# Changes to a minibinder against LacA

The target is the galactose-6-phosphate isomerase subunit LacA from Streptococcus agalactiae serotype Ia.

Target sequence: MTIIIGADAHGVELKEVIRQHLTSLGKEIIDLTDTSKDFVDNTLAIVAKVNQKEDNLGIMVDAYGVGPFMVATKVKGMIAAEVSDERSAYMTRAHNNARMITLGSEIVGPGVAKHIVEGFVDGTYDAGRHQIRVDMLNKMC

Starting binder sequence: GSFMSAEDMEYMLERFISFFEKRGMQDLADRVQPLLDIVEEHGTEFADEVEAELINIMESLMEEINS

This is the structural model for those sequences.
Amino acid sequence: MTIIIGADAHGVELKEVIRQHLTSLGKEIIDLTDTSKDFVDNTLAIVAKVNQKEDNLGIMVDAYGVGPFMVATKVKGMIAAEVSDERSAYMTRAHNNARMITLGSEIVGPGVAKHIVEGFVDGTYDAGRHQIRVDMLNKMC
Amino acid sequence: GSFMSAEDMEYMLERFISFFEKRGMQDLADRVQPLLDIVEEHGTEFADEVEAELINIMESLMEEINS
């Protein structure tokens, strides 16, 4: 699992907090941030990288998280969520199979952002996992 | 999530207008302006309608990018 992260100029400081936190947890990270580009181009770069591998996850940060969310949901095959708390991040990953989240630096502070990204990256898509375990048990019988 | 304050919604919509202007997409900037006017006059009363139209505006942006 690789975590693809990025930000525009308004989100770059919060993105750096997230990058350092996830790095300290031993996560593999690719940072695609380009502050010469707007939120659309930064979001699309992350989406493209996430779509290269099934177990890649994406995190985009701008001022409010709304623009990146609207961009990401327009790319076929991408389930994205705008999140502002750890439970929402975990639930959208675990129950909706969201592979990308967006955060607003004007909406969440650095402490909450660390919890949000932990909830997201630790959330496993439960429907697939539960189905696989049931199928394995049935075959063993 | 639509639980932004009226002030946050105004700042966000102003950023969308500036973004479209910088990209030379004045027609899309002009479509955002009425949404900003609604929030300035009514606060968050019509936040769902504002968000729905902003989604439509972003669809138009994505169509231009993908064409």
């Amino acid at each position: 699992m690789t975590i693809i992260i990025g930000a525009d100029a308004h989100g770059v400081e919060l993105k750096e907090v997230i990058r350092q936190h996830l790095t300290s947890l031993g996560k593999e990270i690719i940072d695609l941030t380009d502050t010469s580009k707007d939120f659309v181009d930064n979001t699309l770069a992350i989406v493209a990288k996430v779509n290269q591998k099934e177990d890649n996850l994406g995190i985009m940060v701008d001022a409010y998280g709304v623009g990146p969310f609207m961009v990401a949901t327009k790319v076929k095959g991408m389930i994205a969520a705008e999140v502002s708390d750890e439970r929402s991040a975990y639930m959208t990953r675990a129950h909706n199979n969201a592979r990308m989240i967006t955060l607003g630096s004007e909406i969440v502070g650095p402490g909450v952002a660390k919890h949000i990204v932990e909830g997201f990256v630790d959330g496993t898509y439960d429907a697939g996992r539960h189905q696989i375990r049931v199928d394995m048990l049935n075959k063993m019988c | 999530g639509s639980f932004m304050s009226a002030e946050d919604m105004e700042y966000m919509l102003e950023r969308f207008i500036s973004f479209f202007e910088k990209r030379g997409m004045q027609d899309l900037a002009d479509r955002v302006q009425p949404l900003l006017d609604i929030v300035e006059e009514h606060g968050t009363e019509f936040a769902d309608e504002v968000e729905a139209e902003l989604i439509n505006i972003m669809e138009s942006l994505m169509e231009e990018i993908n064409s």

Every structure and binding outcome here is predicted by computer, and none has been measured.

## E51F

Q: Glu51, in the binder's third helix, only grazes target Met70. What does phenylalanine do in its place?

A: Predicted binding is improved over the starting design, and this mutant becomes the baseline. Phe51 rests against target Val66. A nonpolar ring probably suits the hydrophobic surface around Val66 and Met70 better than a charged carboxylate does.

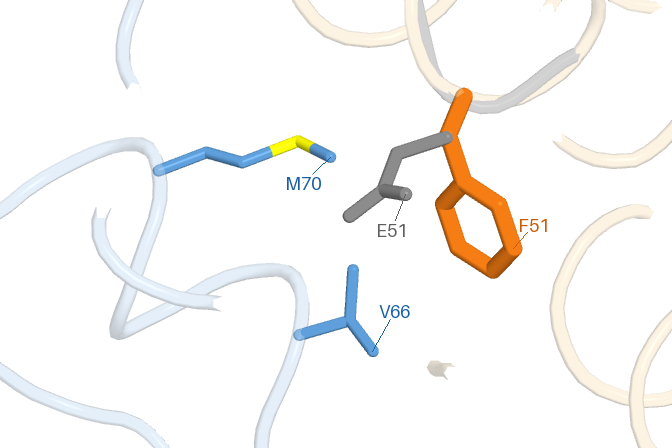
E51F beside target Val66 and Met70, with the old side chain gray, the new one orange and target residues blue. The close-ups each come from a single predicted structure, whose polar contacts are dashed; the text follows the consensus of the predictions, so the two can differ.

## D8Q

Q: Asp8, in the binder's first helix, lies against target Tyr64. How does the longer, neutral glutamine fare?

A: Predicted binding is essentially unchanged, so Asp8 stays. Gln8 hydrogen-bonds to the backbone of target Glu106, but other contacts disappear, including the hydrogen bond from binder Arg15 to target His10. Gains and losses may cancel.

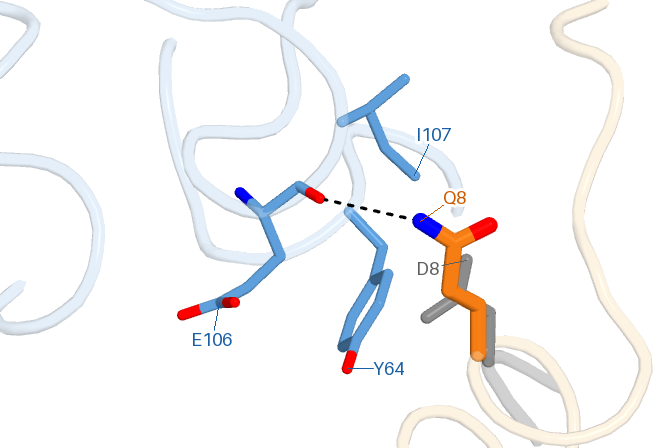
D8Q with target Tyr64, Glu106 and Ile107.

## Y11K

Q: Binder Tyr11, in the first helix, makes only glancing contact with target Tyr64. What follows from a change to lysine?

A: The mutant ranks slightly higher and becomes the baseline. Lys11 settles against Tyr64, perhaps because its flexible hydrocarbon stem fits alongside the target's ring more easily than a rigid tyrosine can.

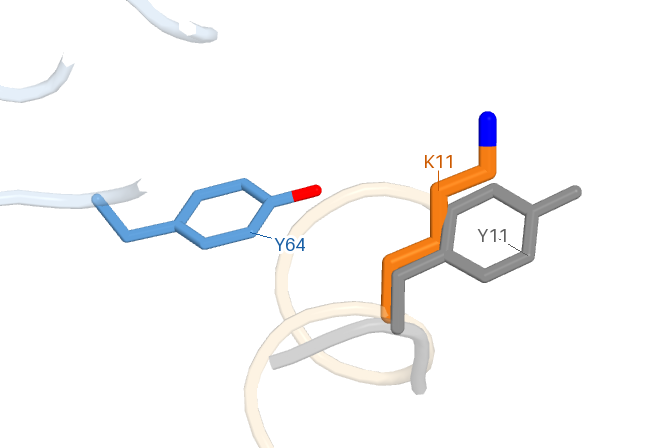
Y11K with target Tyr64.

## S2N

Q: Ser2, in the binder's N-terminal loop, brushes target Ser84. Does asparagine make a difference?

A: The change is predicted to be harmless but brings no gain, and it is not kept. Asn2 finds no lasting partner on the target, which suggests that this position contributes little.

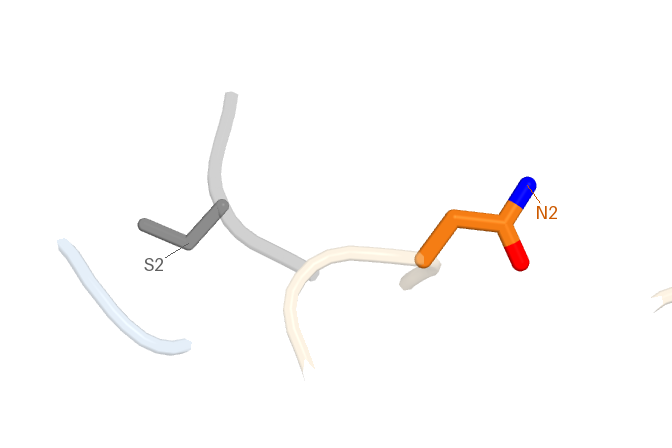
S2N, with the old binder overlaid on the new pose and no target residue near enough to draw.

## R15S

Q: Binder Arg15, in the first helix, hydrogen-bonds to target His10 and lies against it, Ala63 and Tyr64. What happens with a small serine?

A: The mutant ranks about level with the baseline, which keeps Arg15. Ser15 retains only a faint contact with Tyr64. New contacts elsewhere, such as a hydrogen bond from binder Ser2 to target Glu82, may compensate, or the arginine may matter less than its contacts suggest.

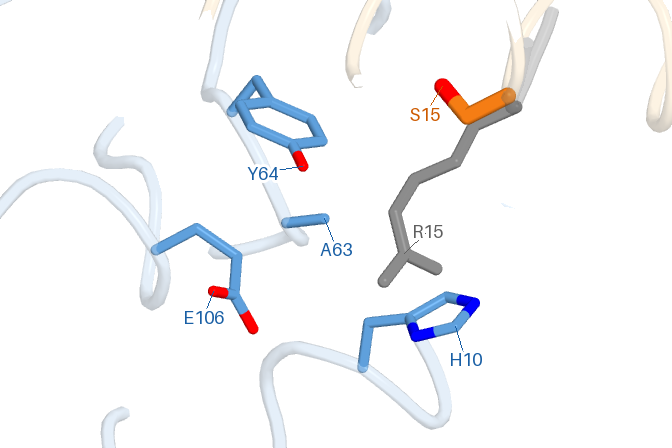
R15S with target His10, Ala63, Tyr64 and Glu106.

## I55N

Q: Binder Ile55, in the third helix, sits against target Met70. What is the effect of a polar asparagine?

A: It is predicted to boost binding and joins the baseline. Asn55 keeps the Met70 contact and adds a hydrogen bond to target Lys74, although binder Glu59 loses its salt bridge to that lysine. A compact, neutral amide seems to suit this border between nonpolar and charged surface.

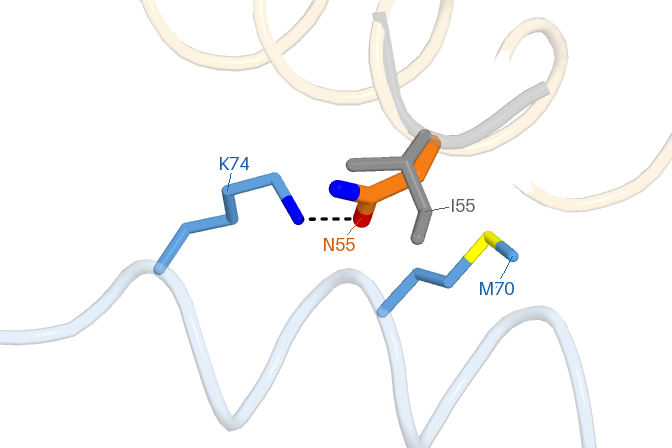
I55N with target Met70 and Lys74.

## R15E

Q: Binder Arg15 still contacts target His10, Ala63 and Tyr64. What if glutamate reverses its charge?

A: The predicted effect is neutral, and the change is set aside. Glu15 only skims those residues and lacks the hydrogen bond to His10. Since serine is also tolerated, neither positive charge nor length appears essential here.

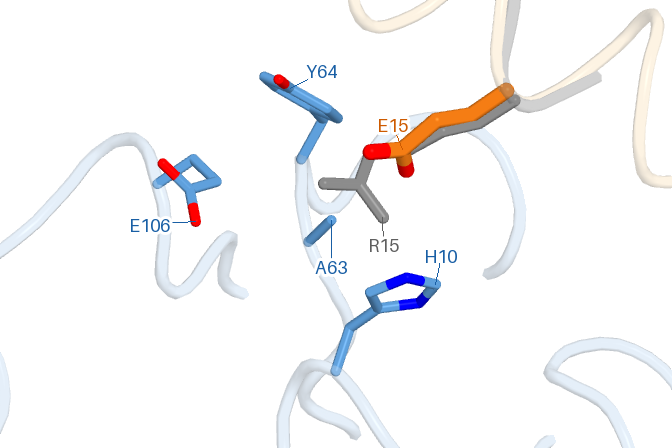
R15E with target His10, Ala63, Tyr64 and Glu106.

## E59D

Q: Binder Glu59, in the third helix, now touches target Lys74 without a salt bridge. How does the shorter aspartate compare?

A: Predicted binding is about the same, so Glu59 remains. Asp59 forms a salt bridge with Lys74, while binder Met62 loses contact with target Leu44. The two may offset each other, and charge pairs exposed to water often add little.

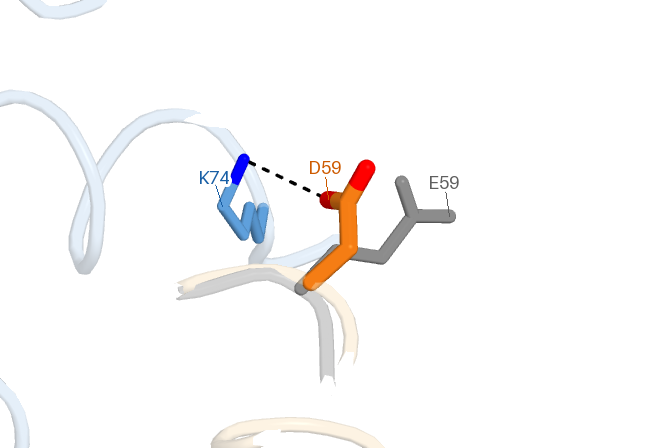
E59D with target Lys74.

## M12T

Q: Binder Met12, in the first helix, lies across target Tyr64 and Val66. What does threonine do here?

A: Predicted binding is reduced, and the baseline keeps Met12. Thr12 reaches Val66 but not Tyr64, and binder Met4 also loses its Tyr64 contact. The short, partly polar side chain probably covers this patch less well than a long, nonpolar methionine.

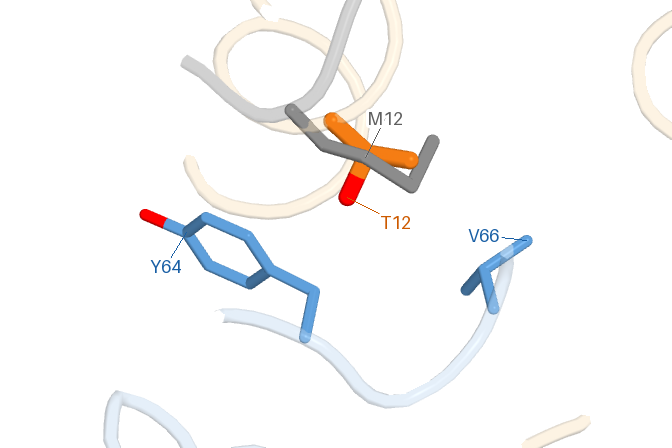
M12T with target Tyr64 and Val66.

## D8Q on the later baseline

Q: Binder Asp8 still rests on target Tyr64. How does glutamine fare now that the binder carries Lys11 and Asn55?

A: Predicted binding is again unchanged, and Asp8 is retained. Gln8 once more trades the Tyr64 contact for a hydrogen bond to the backbone of target Glu106, apparently an even exchange in both settings.

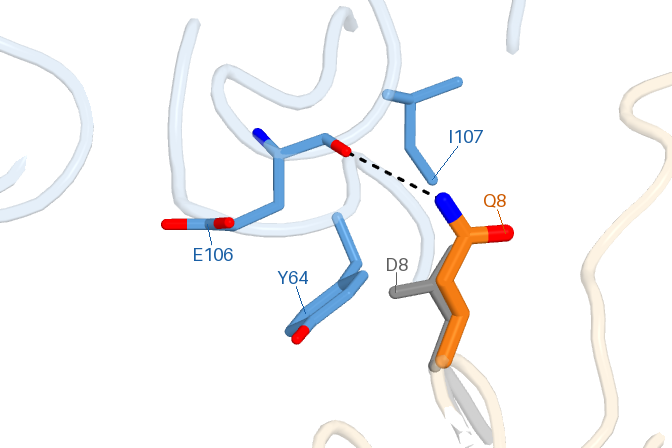
D8Q on the later baseline, with target Tyr64, Glu106 and Ile107.

## N55E

Q: Binder Asn55 touches target Met70 and hydrogen-bonds to target Lys74. What comes of placing a negatively charged glutamate there?

A: The change is predicted to be harmful, so Asn55 stays. Glu55 keeps the Met70 contact and forms a salt bridge with Lys74, so its contacts alone do not explain the drop. One possibility is that stripping water from a charge beside Met70 costs more than the pairing returns.

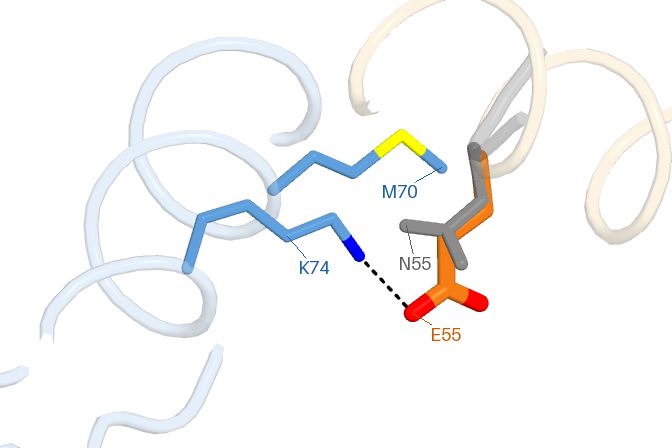
N55E with target Met70 and Lys74.

## M62W

Q: Binder Met62, in the third helix, nestles among target Leu44, Val71 and Lys74. How does a bulky tryptophan compare?

A: The mutant ranks about the same and is not carried forward. Trp62 still meets Leu44 and Lys74 but exchanges Val71 for target Val75, while binder Phe16 loses contact with target Phe39. The extra bulk seems to shift the packing without improving it.

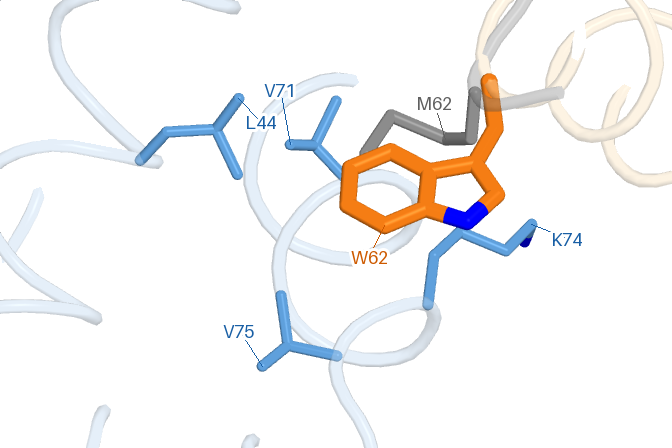
M62W with target Leu44, Val71, Lys74 and Val75.

## M4I

Q: Met4, in the binder's N-terminal loop, leans on target Tyr64. What happens with a branched isoleucine?

A: The predicted effect is negligible, and Met4 stays. Ile4 has no consistent contact with the target, while binder Ser2 gains a hydrogen bond to target Ser84. The loop's contact with Tyr64 appears dispensable.

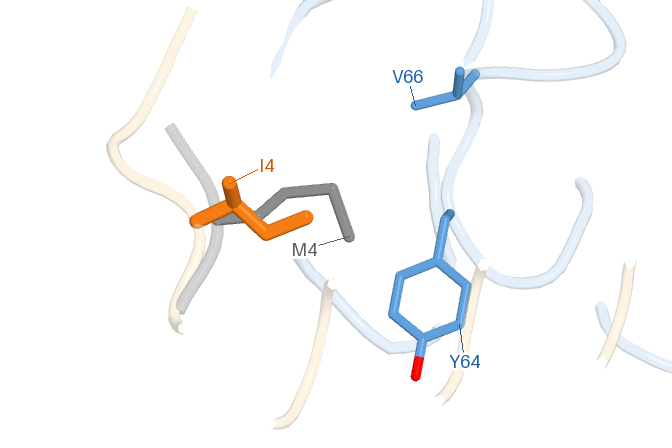
M4I with target Tyr64 and Val66.

## F19L

Q: Binder Phe19, in the first helix, presses against target Asp38, Phe39 and Val40. What does the smaller leucine do?

A: The predicted effect is slightly positive, and the change is kept. Leu19 touches the same residues, while binder Leu61 gains contact with target Val40 and binder Lys11 with target Tyr64. A smaller hydrophobic side chain may let the helices seat a little more closely.

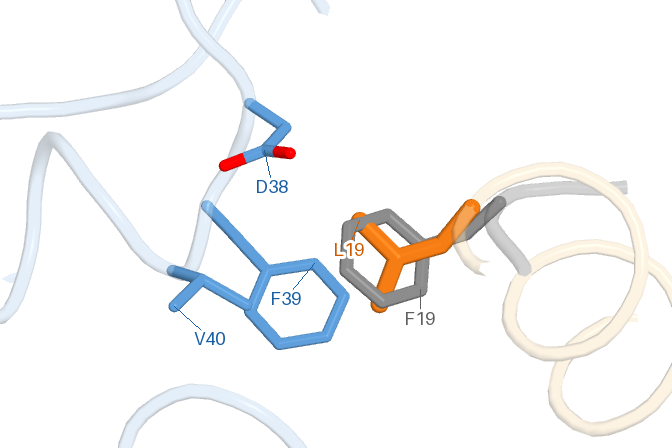
F19L with target Asp38, Phe39 and Val40.

## E51F, Y11K, I55N and F19L together

The best design overall carries these four changes and ranks far higher than the start, with a confidently predicted interface.

Final binder sequence: GSFMSAEDMEKMLERFISLFEKRGMQDLADRVQPLLDIVEEHGTEFADEVFAELNNIMESLMEEINS

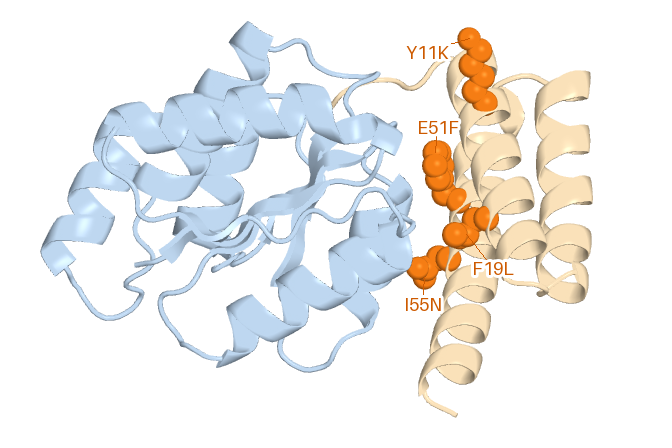
The whole final complex, with the target pale blue, the binder pale orange and the side chains that differ from the start as orange spheres.

## What this target wants from a binder

The predictions favor nonpolar side chains over the target surface formed by Phe39, Val40, Leu44, Tyr64, Val66 and Met70. The clearest evidence is for a long hydrophobic residue such as methionine at binder position 12 and for phenylalanine over glutamate at 51. Leucine has a slight edge over phenylalanine at 19, as lysine has over tyrosine at 11. At position 55, beside target Met70 and Lys74, neutral asparagine ranks above both isoleucine and glutamate.

Binder Phe16, Leu54, Met58, Leu61 and Ile65 extend the modelled hydrophobic face, and binder Arg23 pairs with target Asp38 and Asp41, but no mutant tests these positions. Position 62 accepts methionine or tryptophan, and positions 2, 4, 8, 15 and 59 tolerate the changes tried.

The predictions argue against a short, polar threonine at 12 and against glutamate at 51 or 55, next to target Met70. They also caution against judging a change by a new salt bridge or added bulk alone, since neither is enough to improve predicted binding in these mutants.